Residue replacements in a minibinder against a nucleotidyltransferase domain protein

The covered surface of the target, a nucleotidyltransferase domain protein from the Bacteroidota/Chlorobiota group, includes a helix rich in isoleucine, a cluster of aspartates, and a loop and helix bearing tyrosines. A 67-residue minibinder lays two helices across it.

Target sequence: MCLKQANKVKMSEETINKIRKFFKDKPVIKAYLFGSYARNQHDEKSDIDILVELDYSQKVGIEYIRMQIDLEELLNTKVDLVSAGGLSKYVKPYIDKDKVLIYERYN

Starting binder sequence: DDDDEEYELLIRTLFRRIRRRARMLIRWIIRIRDDPDITVDDVTEEFKFLFFDEAEALEDILEEFDQ

The two are predicted to dock like this:
């Protein structure tokens, strides 16, 4: 009867839509889930790992940190916001295998 | 007050990110020790770019909350 974490911690389409709306007015071209949330292996203490492709044609700066703070408030959970430009080329292949596109500016 | 609270939150969040990035870098450096194709320059260039967005954010935070 009782499912383990599947229904209680699984990221809903509603939550994903909140994230999409959030990024619409941000200097972000694409956003992906990665890590435990992308693998559906998270629990209630897991950080939500989000990879973003930043739009450097705009000023990013402090907004990069404010986005993480605002997302944590929106989602009531810890968020680890990682920029694609700051991602080590040696770590990138491991993230690319698991990442799931959740936001794209022109779609 | 509200400015001090926001400043502290921004700084703590920035350093939480730096700490997480440092852990990833440490794991990478340990893993690559046996890879003869990776040079000291490769590692130092990687380190230089790893914190670009954090450095830009820190500059903005310090300027915005400068007294």
């Amino acid at each position: 009867m009782c499912l383990k974490q599947a229904n209680k911690v699984k990221m809903s389409e509603e939550t994903i839509n909140k994230i999409r709306k959030f990024f619409k007015d941000k200097p972000v071209i694409k956003a992906y889930l990665f890590g435990s949330y992308a693998r559906n292996q998270h629990d209630e203490k897991s950080d939500i790992d989000i990879l973003v492709e930043l739009d450097y044609s705009q000023k990013v700066g402090i907004e990069y940190i404010r986005m993480q703070i605002d997302l944590e408030e929106l989602l009531n959970t810890k968020v680890d916001l990682v920029s694609a430009g700051g991602l080590s080329k040696y770590v990138k292949p491991y993230i690319d295998k698991d990442k799931v596109l959740i936001y794209e500016r022109y779609n | 007050d509200d400015d001090d609270e926001e400043y502290e939150l921004l700084i703590r969040t920035l350093f939480r990110r730096i700490r997480r990035r440092a852990r990833m870098l440490i794991r990478w450096i340990i893993r690559i020790r046996d890879d003869p194709d990776i040079t000291v320059d490769d590692v130092t260039e990687e380190f230089k770019f790893l914190f670009f967005d954090e450095a830009e954010a820190l500059e903005d935070i310090l300027e915005e909350f400068d007294q």

At the start, binder Leu9, Leu10, Thr13, Leu14, Ala57 and Ile61 cover the ridge formed by target Ile62, Ile65 and Ile69. Binder Arg20 pairs with target Asp49 and Asp80, while binder Trp28 and Arg31 reach target Tyr90 and Tyr94, respectively.

All structures and binding outcomes here are computed predictions, untested by experiment. Each trial makes replacements in the template, the best binder so far, and is judged against it.

Trial 1 puts arginine in place of Glu5, glutamate in place of Pro36 and arginine in place of Glu45. Predicted affinity rises sharply, and all three enter the template. Neither arginine holds a lasting contact, and Glu36 only grazes target Tyr94. Binder Arg17, Arg20 and Arg21 gain packing on target Leu81, Asp47 and Gly86, respectively, while binder Trp28 and Arg31 lose their starting tyrosine contacts. These shifts do not single out a responsible replacement.

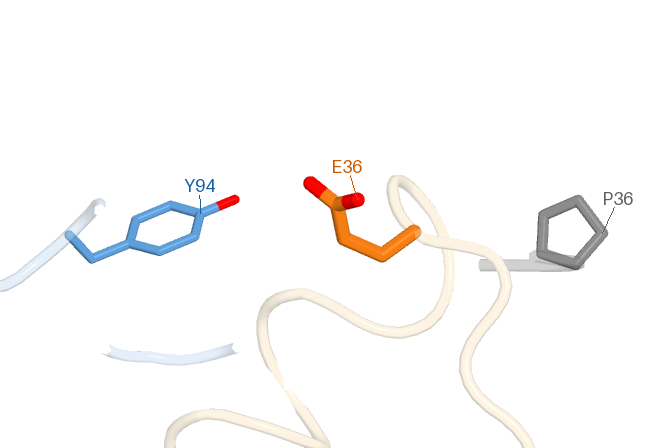
Glutamate (orange) in place of binder Pro36 (gray), with target Tyr94 (blue) and the old binder laid onto the new pose. Here and below, any dashes link polar atoms that lie close in one sampled model; only those that persist from model to model count as bonds in the text.

Trial 2 tests alanine in place of Leu14 and arginine in place of Glu63. Predicted affinity falls. Ala14 still meets target Ile65, and binder position 63 has no steady partner either way. Nearby, binder Leu10 comes off target Ile65 and binder Thr13 off target Gln68, suggesting that the smaller side chain loosens the surrounding fit.

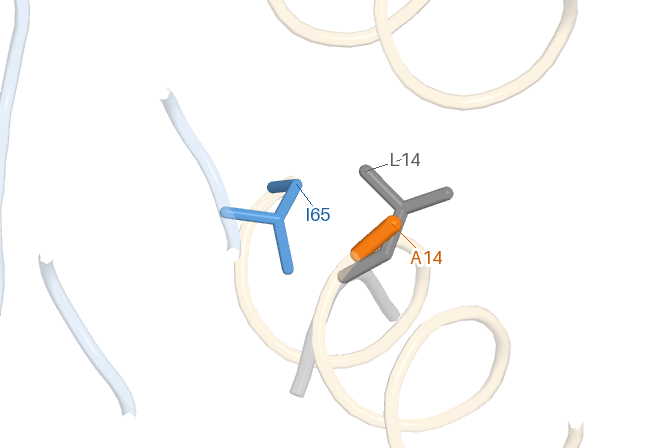
Alanine in place of binder Leu14, with target Ile65.

In trial 3, with arginine in place of Met24 and alanine in place of Ile32, predicted affinity falls steeply. The variant cannot be placed reliably on the target. In the template, Met24 brushes target Phe34 and Leu87, and Ile32 rests on target Tyr90 and Tyr94. Bringing charge to a nonpolar spot and removing bulk from the tyrosines could both be costly.

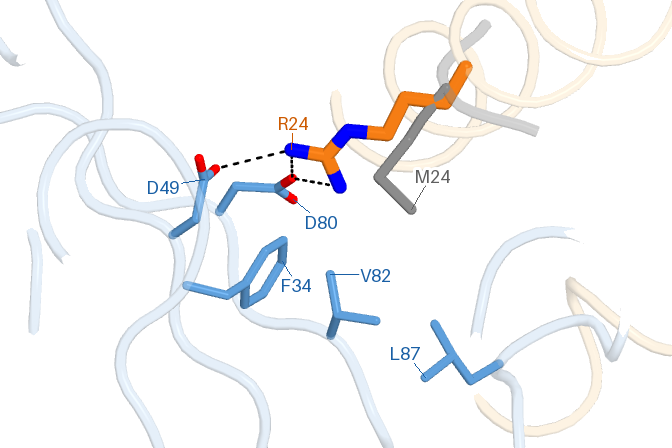
Arginine in place of binder Met24, with target Phe34, Asp49, Asp80, Val82 and Leu87.

Trial 4 brings tyrosine in place of Leu9 and asparagine in place of Arg20, and predicted affinity falls. Tyr9 lies against target Ile69 as leucine does. The template's Arg20 forms salt bridges with target Asp47, Asp49 and Asp80, whereas the short, neutral asparagine reaches only Asp80, with a hydrogen bond. Lost charge pairing is the likelier cause.

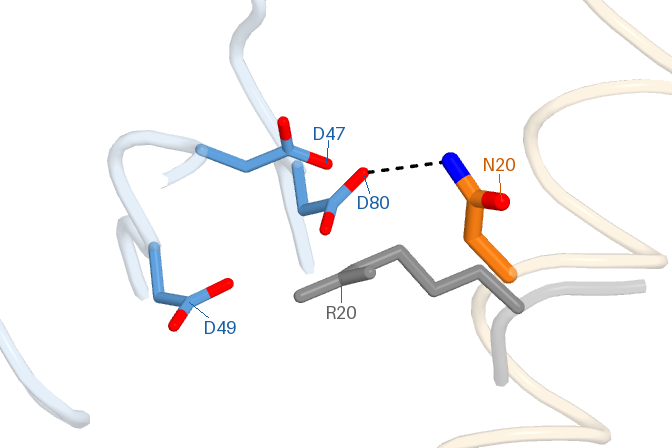
Asparagine in place of binder Arg20, with target Asp47, Asp49 and Asp80.

Trial 5 uses isoleucine in place of Arg16 and glutamine in place of Ala57. The result is a fall in predicted affinity. Ile16 gives up the salt bridge to target Glu72, and Gln57 leans on target Tyr64 instead of Ile65. The binder shifts, and its Leu10 leaves target Ile62 and Ile65, perhaps because glutamine needs more room than alanine.

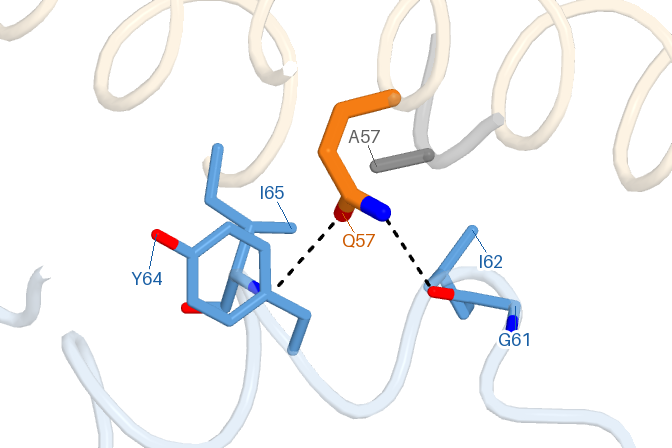
Glutamine in place of binder Ala57, with target Gly61, Ile62, Tyr64 and Ile65.

Trial 6 puts alanine in place of Trp28 and threonine in place of Asp60. Predicted affinity falls. The template's Trp28 covers target Val91, Tyr94 and Ile95; alanine meets Tyr90, Val91 and Tyr94 with much less surface, and binder Met24 picks up Val91 and Ile95. Thr60 still touches target Ile62 but lacks aspartate's hydrogen bond to that backbone and its salt bridge to target Lys59. Either replacement could account for the result.

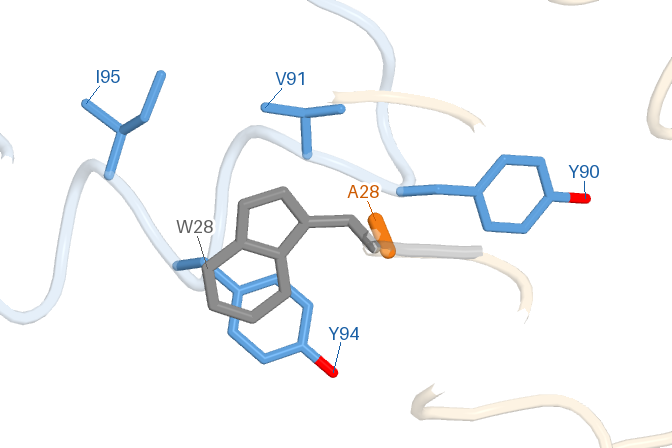
Alanine in place of binder Trp28, with target Tyr90, Val91, Tyr94 and Ile95.

With leucine in place of Glu54 and aspartate in place of Glu56, trial 7 gives a large fall in predicted affinity. No dependable bound arrangement emerges. In the template, Glu54 hydrogen-bonds to target Tyr64, while Glu56 only skims target Gly61. Leucine's side chain cannot make that bond, so it is the more plausible cause.

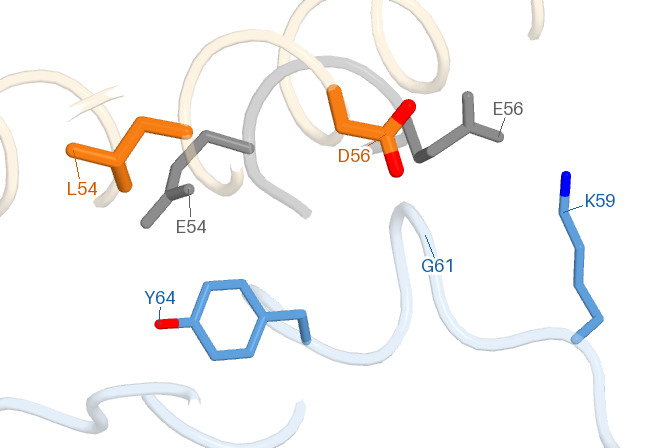
Leucine in place of binder Glu54 and aspartate in place of Glu56, with target Lys59, Gly61 and Tyr64.

Trial 8 combines serine in place of Arg20, glutamate in place of Asp42 and methionine in place of Leu50. Predicted affinity falls. Serine loses the salt bridges to the target aspartates, Glu42 loosens the contact with target Tyr90, and Met50 leaves target Ser88 and scarcely reaches Gly86. Binder Arg17 now pairs with target Asp80, apparently at the expense of its hydrogen bonds to target Tyr64 and Gln68.

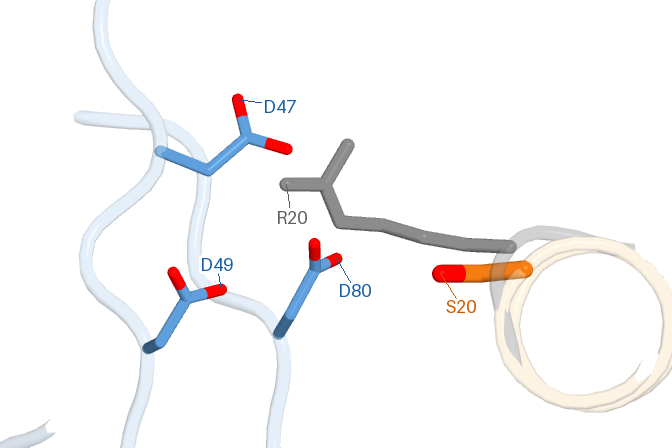
Serine in place of binder Arg20, with target Asp47, Asp49 and Asp80.

Trial 9 has tyrosine in place of Leu10 and lysine in place of Thr13. Predicted affinity falls sharply, and the binder's position becomes uncertain. In the template, Leu10 spans target Ile62, Ile65 and Ile69, and Thr13 meets target Ile65, Gln68 and Ile69. A bulky ring may crowd the first site, or a charge may sit poorly against the isoleucines at the second.

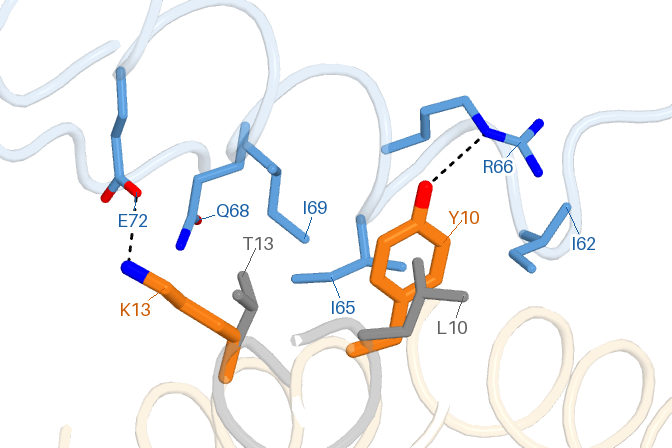
Tyrosine in place of binder Leu10 and lysine in place of Thr13, with target Ile62, Ile65, Arg66, Gln68, Ile69 and Glu72.

In trial 10, glutamate goes in place of Leu9 and alanine in place of Trp28. Predicted affinity falls. Glu9 keeps the contact with target Ile69 but sets a charge beside it. Ala28 again misses target Ile95, and binder Ile32 and Asp42 lose their hold on target Tyr94 and Tyr90, respectively. New packing by binder Met24 and Leu25 seems insufficient to compensate.

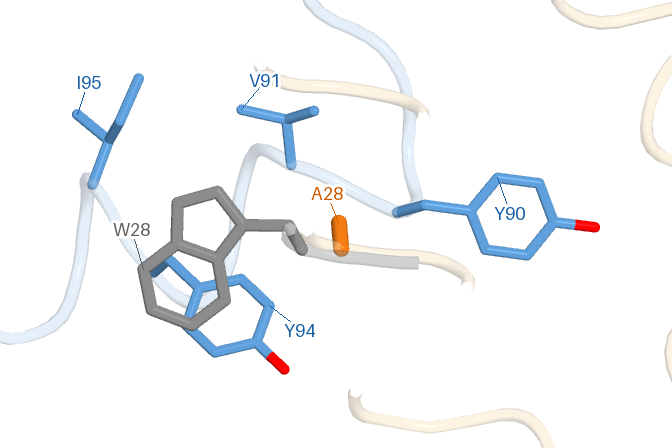
Alanine in place of binder Trp28, with target Tyr90, Val91, Tyr94 and Ile95.

Trial 11 tests phenylalanine in place of Thr13 and glutamate in place of Asp60. Predicted affinity rises, so both join the template. Phe13 meets the same target residues as threonine, Ile65, Gln68 and Ile69, with a broader nonpolar face. Glu60 keeps the salt bridge to target Lys59 and the bond to the backbone of target Ile62, and its longer chain also lies along the lysine. Either gain may outweigh the losses, as binder Leu9 and Leu10 leave target Ile69 and binder Arg16 parts from target Glu72.

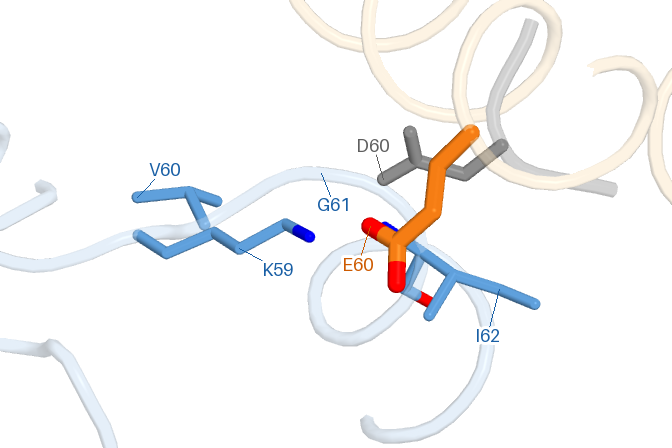
Glutamate in place of binder Asp60, with target Lys59, Val60, Gly61 and Ile62.

Trial 12 brings asparagine in place of Arg21 and alanine in place of both Trp28 and Ile32. Predicted affinity falls a long way. Asn21 loses arginine's hydrogen bond to the backbone of target Gly86. Ala28 meets only target Tyr90 and Val91, and Ala32 just grazes Tyr90, so neither covers target Tyr94. The small side chains probably leave this end of the interface underfilled.

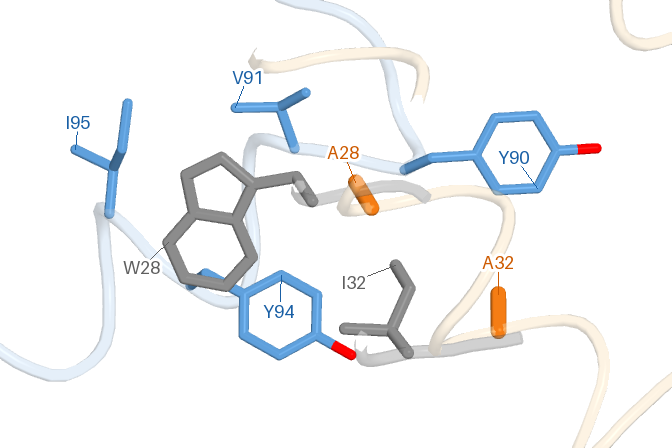
Alanine in place of binder Trp28 and Ile32, with target Tyr90, Val91, Tyr94 and Ile95.

Trial 13 puts lysine in place of Arg17, glutamate in place of Arg20 and glutamine in place of Ala57. Predicted affinity falls heavily, with no trustworthy complex to inspect. The template's Arg17 hydrogen-bonds to target Tyr64, Gln68 and Leu81, and its Ala57 lightly touches the ridge. Its Arg20 pairs with target Asp47 and Asp80, which should repel glutamate, making that charge reversal the leading suspect.

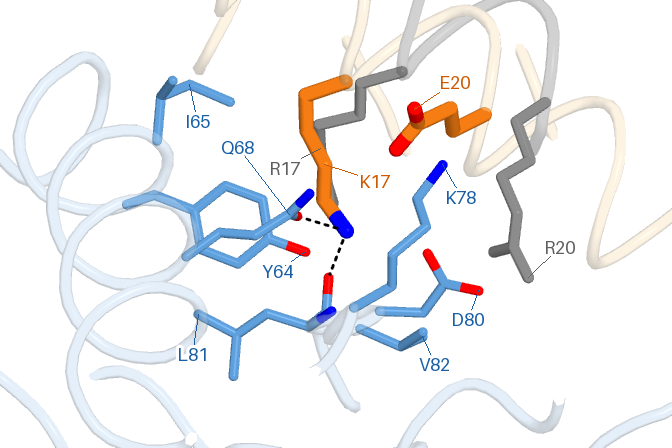
Lysine in place of binder Arg17 and glutamate in place of Arg20, with target Tyr64, Ile65, Gln68, Lys78, Asp80 and Leu81.

With lysine in place of Arg17 and tyrosine in place of Leu25, trial 14 sees predicted affinity rise, and both are carried forward. Lys17 drops the hydrogen bond to target Tyr64, keeps those to Gln68 and the Leu81 backbone, and adds packing on target Ile65. Tyr25 settles against target Ser88, which leucine only brushes, and binder Ile29 gains target Tyr90. The credit cannot be divided, but lysine alone now seems unlikely to explain trial 13.

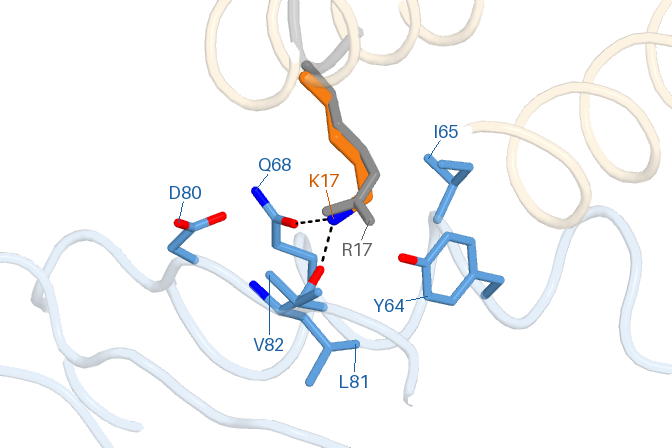
Lysine in place of binder Arg17, with target Tyr64, Ile65, Gln68, Asp80, Leu81 and Val82.

Trial 15 combines serine in place of Lys17, alanine in place of Ile32 and proline in place of Asp53. Predicted affinity falls steeply. Ser17 retains only the hydrogen bond to target Gln68, and Ala32 loses target Tyr90. Pro53 lacks aspartate's hydrogen bonds to target Tyr56 and Ser83 and, having no backbone amide hydrogen, may also disturb the binder's second helix.

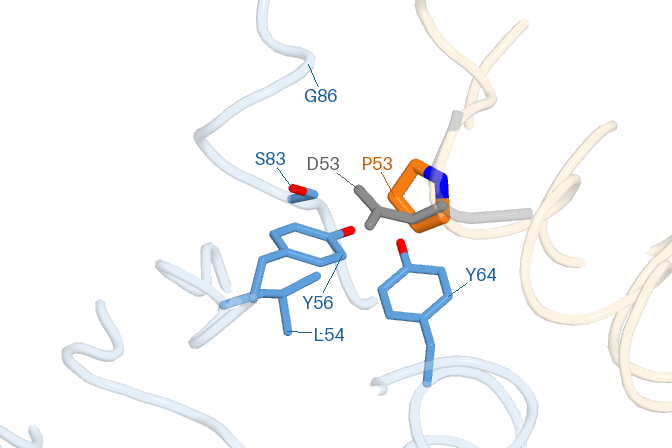
Proline in place of binder Asp53, with target Leu54, Tyr56, Tyr64, Ser83 and Gly86.

Trial 16 uses serine in place of Arg20 and methionine in place of Leu50, and predicted affinity falls. The salt bridges to target Asp47 and Asp80 disappear, and Met50 trades packing on target Ser88 for a faint touch on Gly86. This echoes trial 8 with binder Asp42 left intact. Every replacement of Arg20 has accompanied a fall, suggesting that its charge matters, though it is never changed alone.

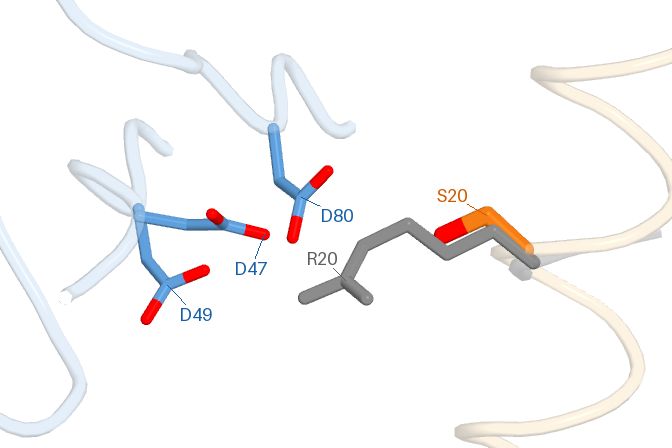
Serine in place of binder Arg20, with target Asp47, Asp49 and Asp80.

Trial 17 tests serine in place of Arg20, lysine in place of Phe49 and proline in place of Asp53. The fall in predicted affinity is large, and the binder finds no reliable seat. The template's Phe49 hardly reaches target Gly85, so its contacts explain little. Removing both Arg20's salt bridges and Asp53's hydrogen bonds probably weakens the grip of both helices.

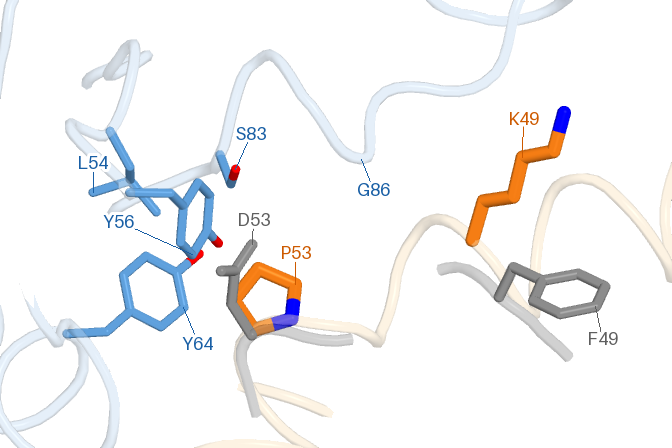
Proline in place of binder Asp53 and lysine in place of Phe49, with target Leu54, Tyr56, Tyr64, Ser83 and Gly86.

The best design overall is the template from trial 14, carrying Arg5, Glu36 and Arg45 from trial 1, Phe13 and Glu60 from trial 11, and its own Lys17 and Tyr25. Its predicted affinity is far above that of the start. Its interface is modelled with confidence and includes a hydrogen bond from binder Glu36 to target Tyr94.

Final binder sequence: DDDDREYELLIRFLFRKIRRRARMYIRWIIRIRDDEDITVDDVTREFKFLFFDEAEALEEILEEFDQ

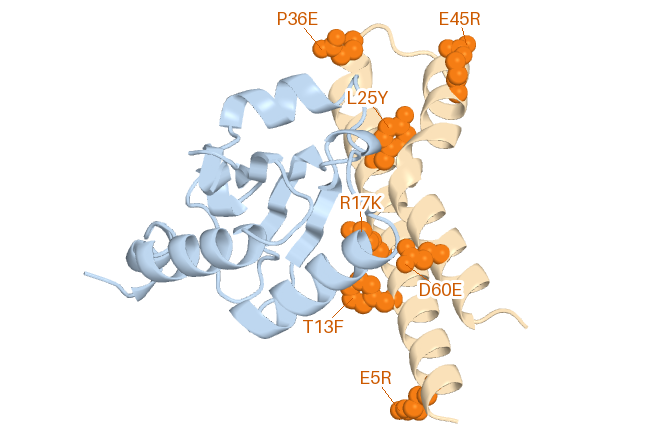
The whole final complex, with the target pale blue, the binder pale orange and side chains that differ from the start as orange spheres.

Because replacements always come in groups, the preferences of single positions are inferences. Along the target's isoleucine-rich helix, the predictions favor nonpolar binder residues: Leu10, Phe13, Leu14, Ile61 and a small Ala57. Over target Tyr90, Val91, Tyr94 and Ile95 they favor the bulk of binder Trp28 and Ile32, with binder Tyr25 and Leu50 against target Ser88.

For the polar contacts, the predictions favor long basic side chains on the binder's first helix: Lys17 or Arg17 for target Gln68 and the Leu81 backbone, Arg20 for the target aspartates, and Arg21 for the backbone of target Gly86. On the second helix they favor acids: Asp53 for target Tyr56 and Ser83, Glu54 for target Tyr64, and Glu60 or Asp60 for target Lys59. They disfavor designs that neutralize or reverse the charge at binder position 20, put positive charge at 13 or 24, shrink 14, 28 or 32 to alanine, enlarge 57 to glutamine, or introduce proline at 53.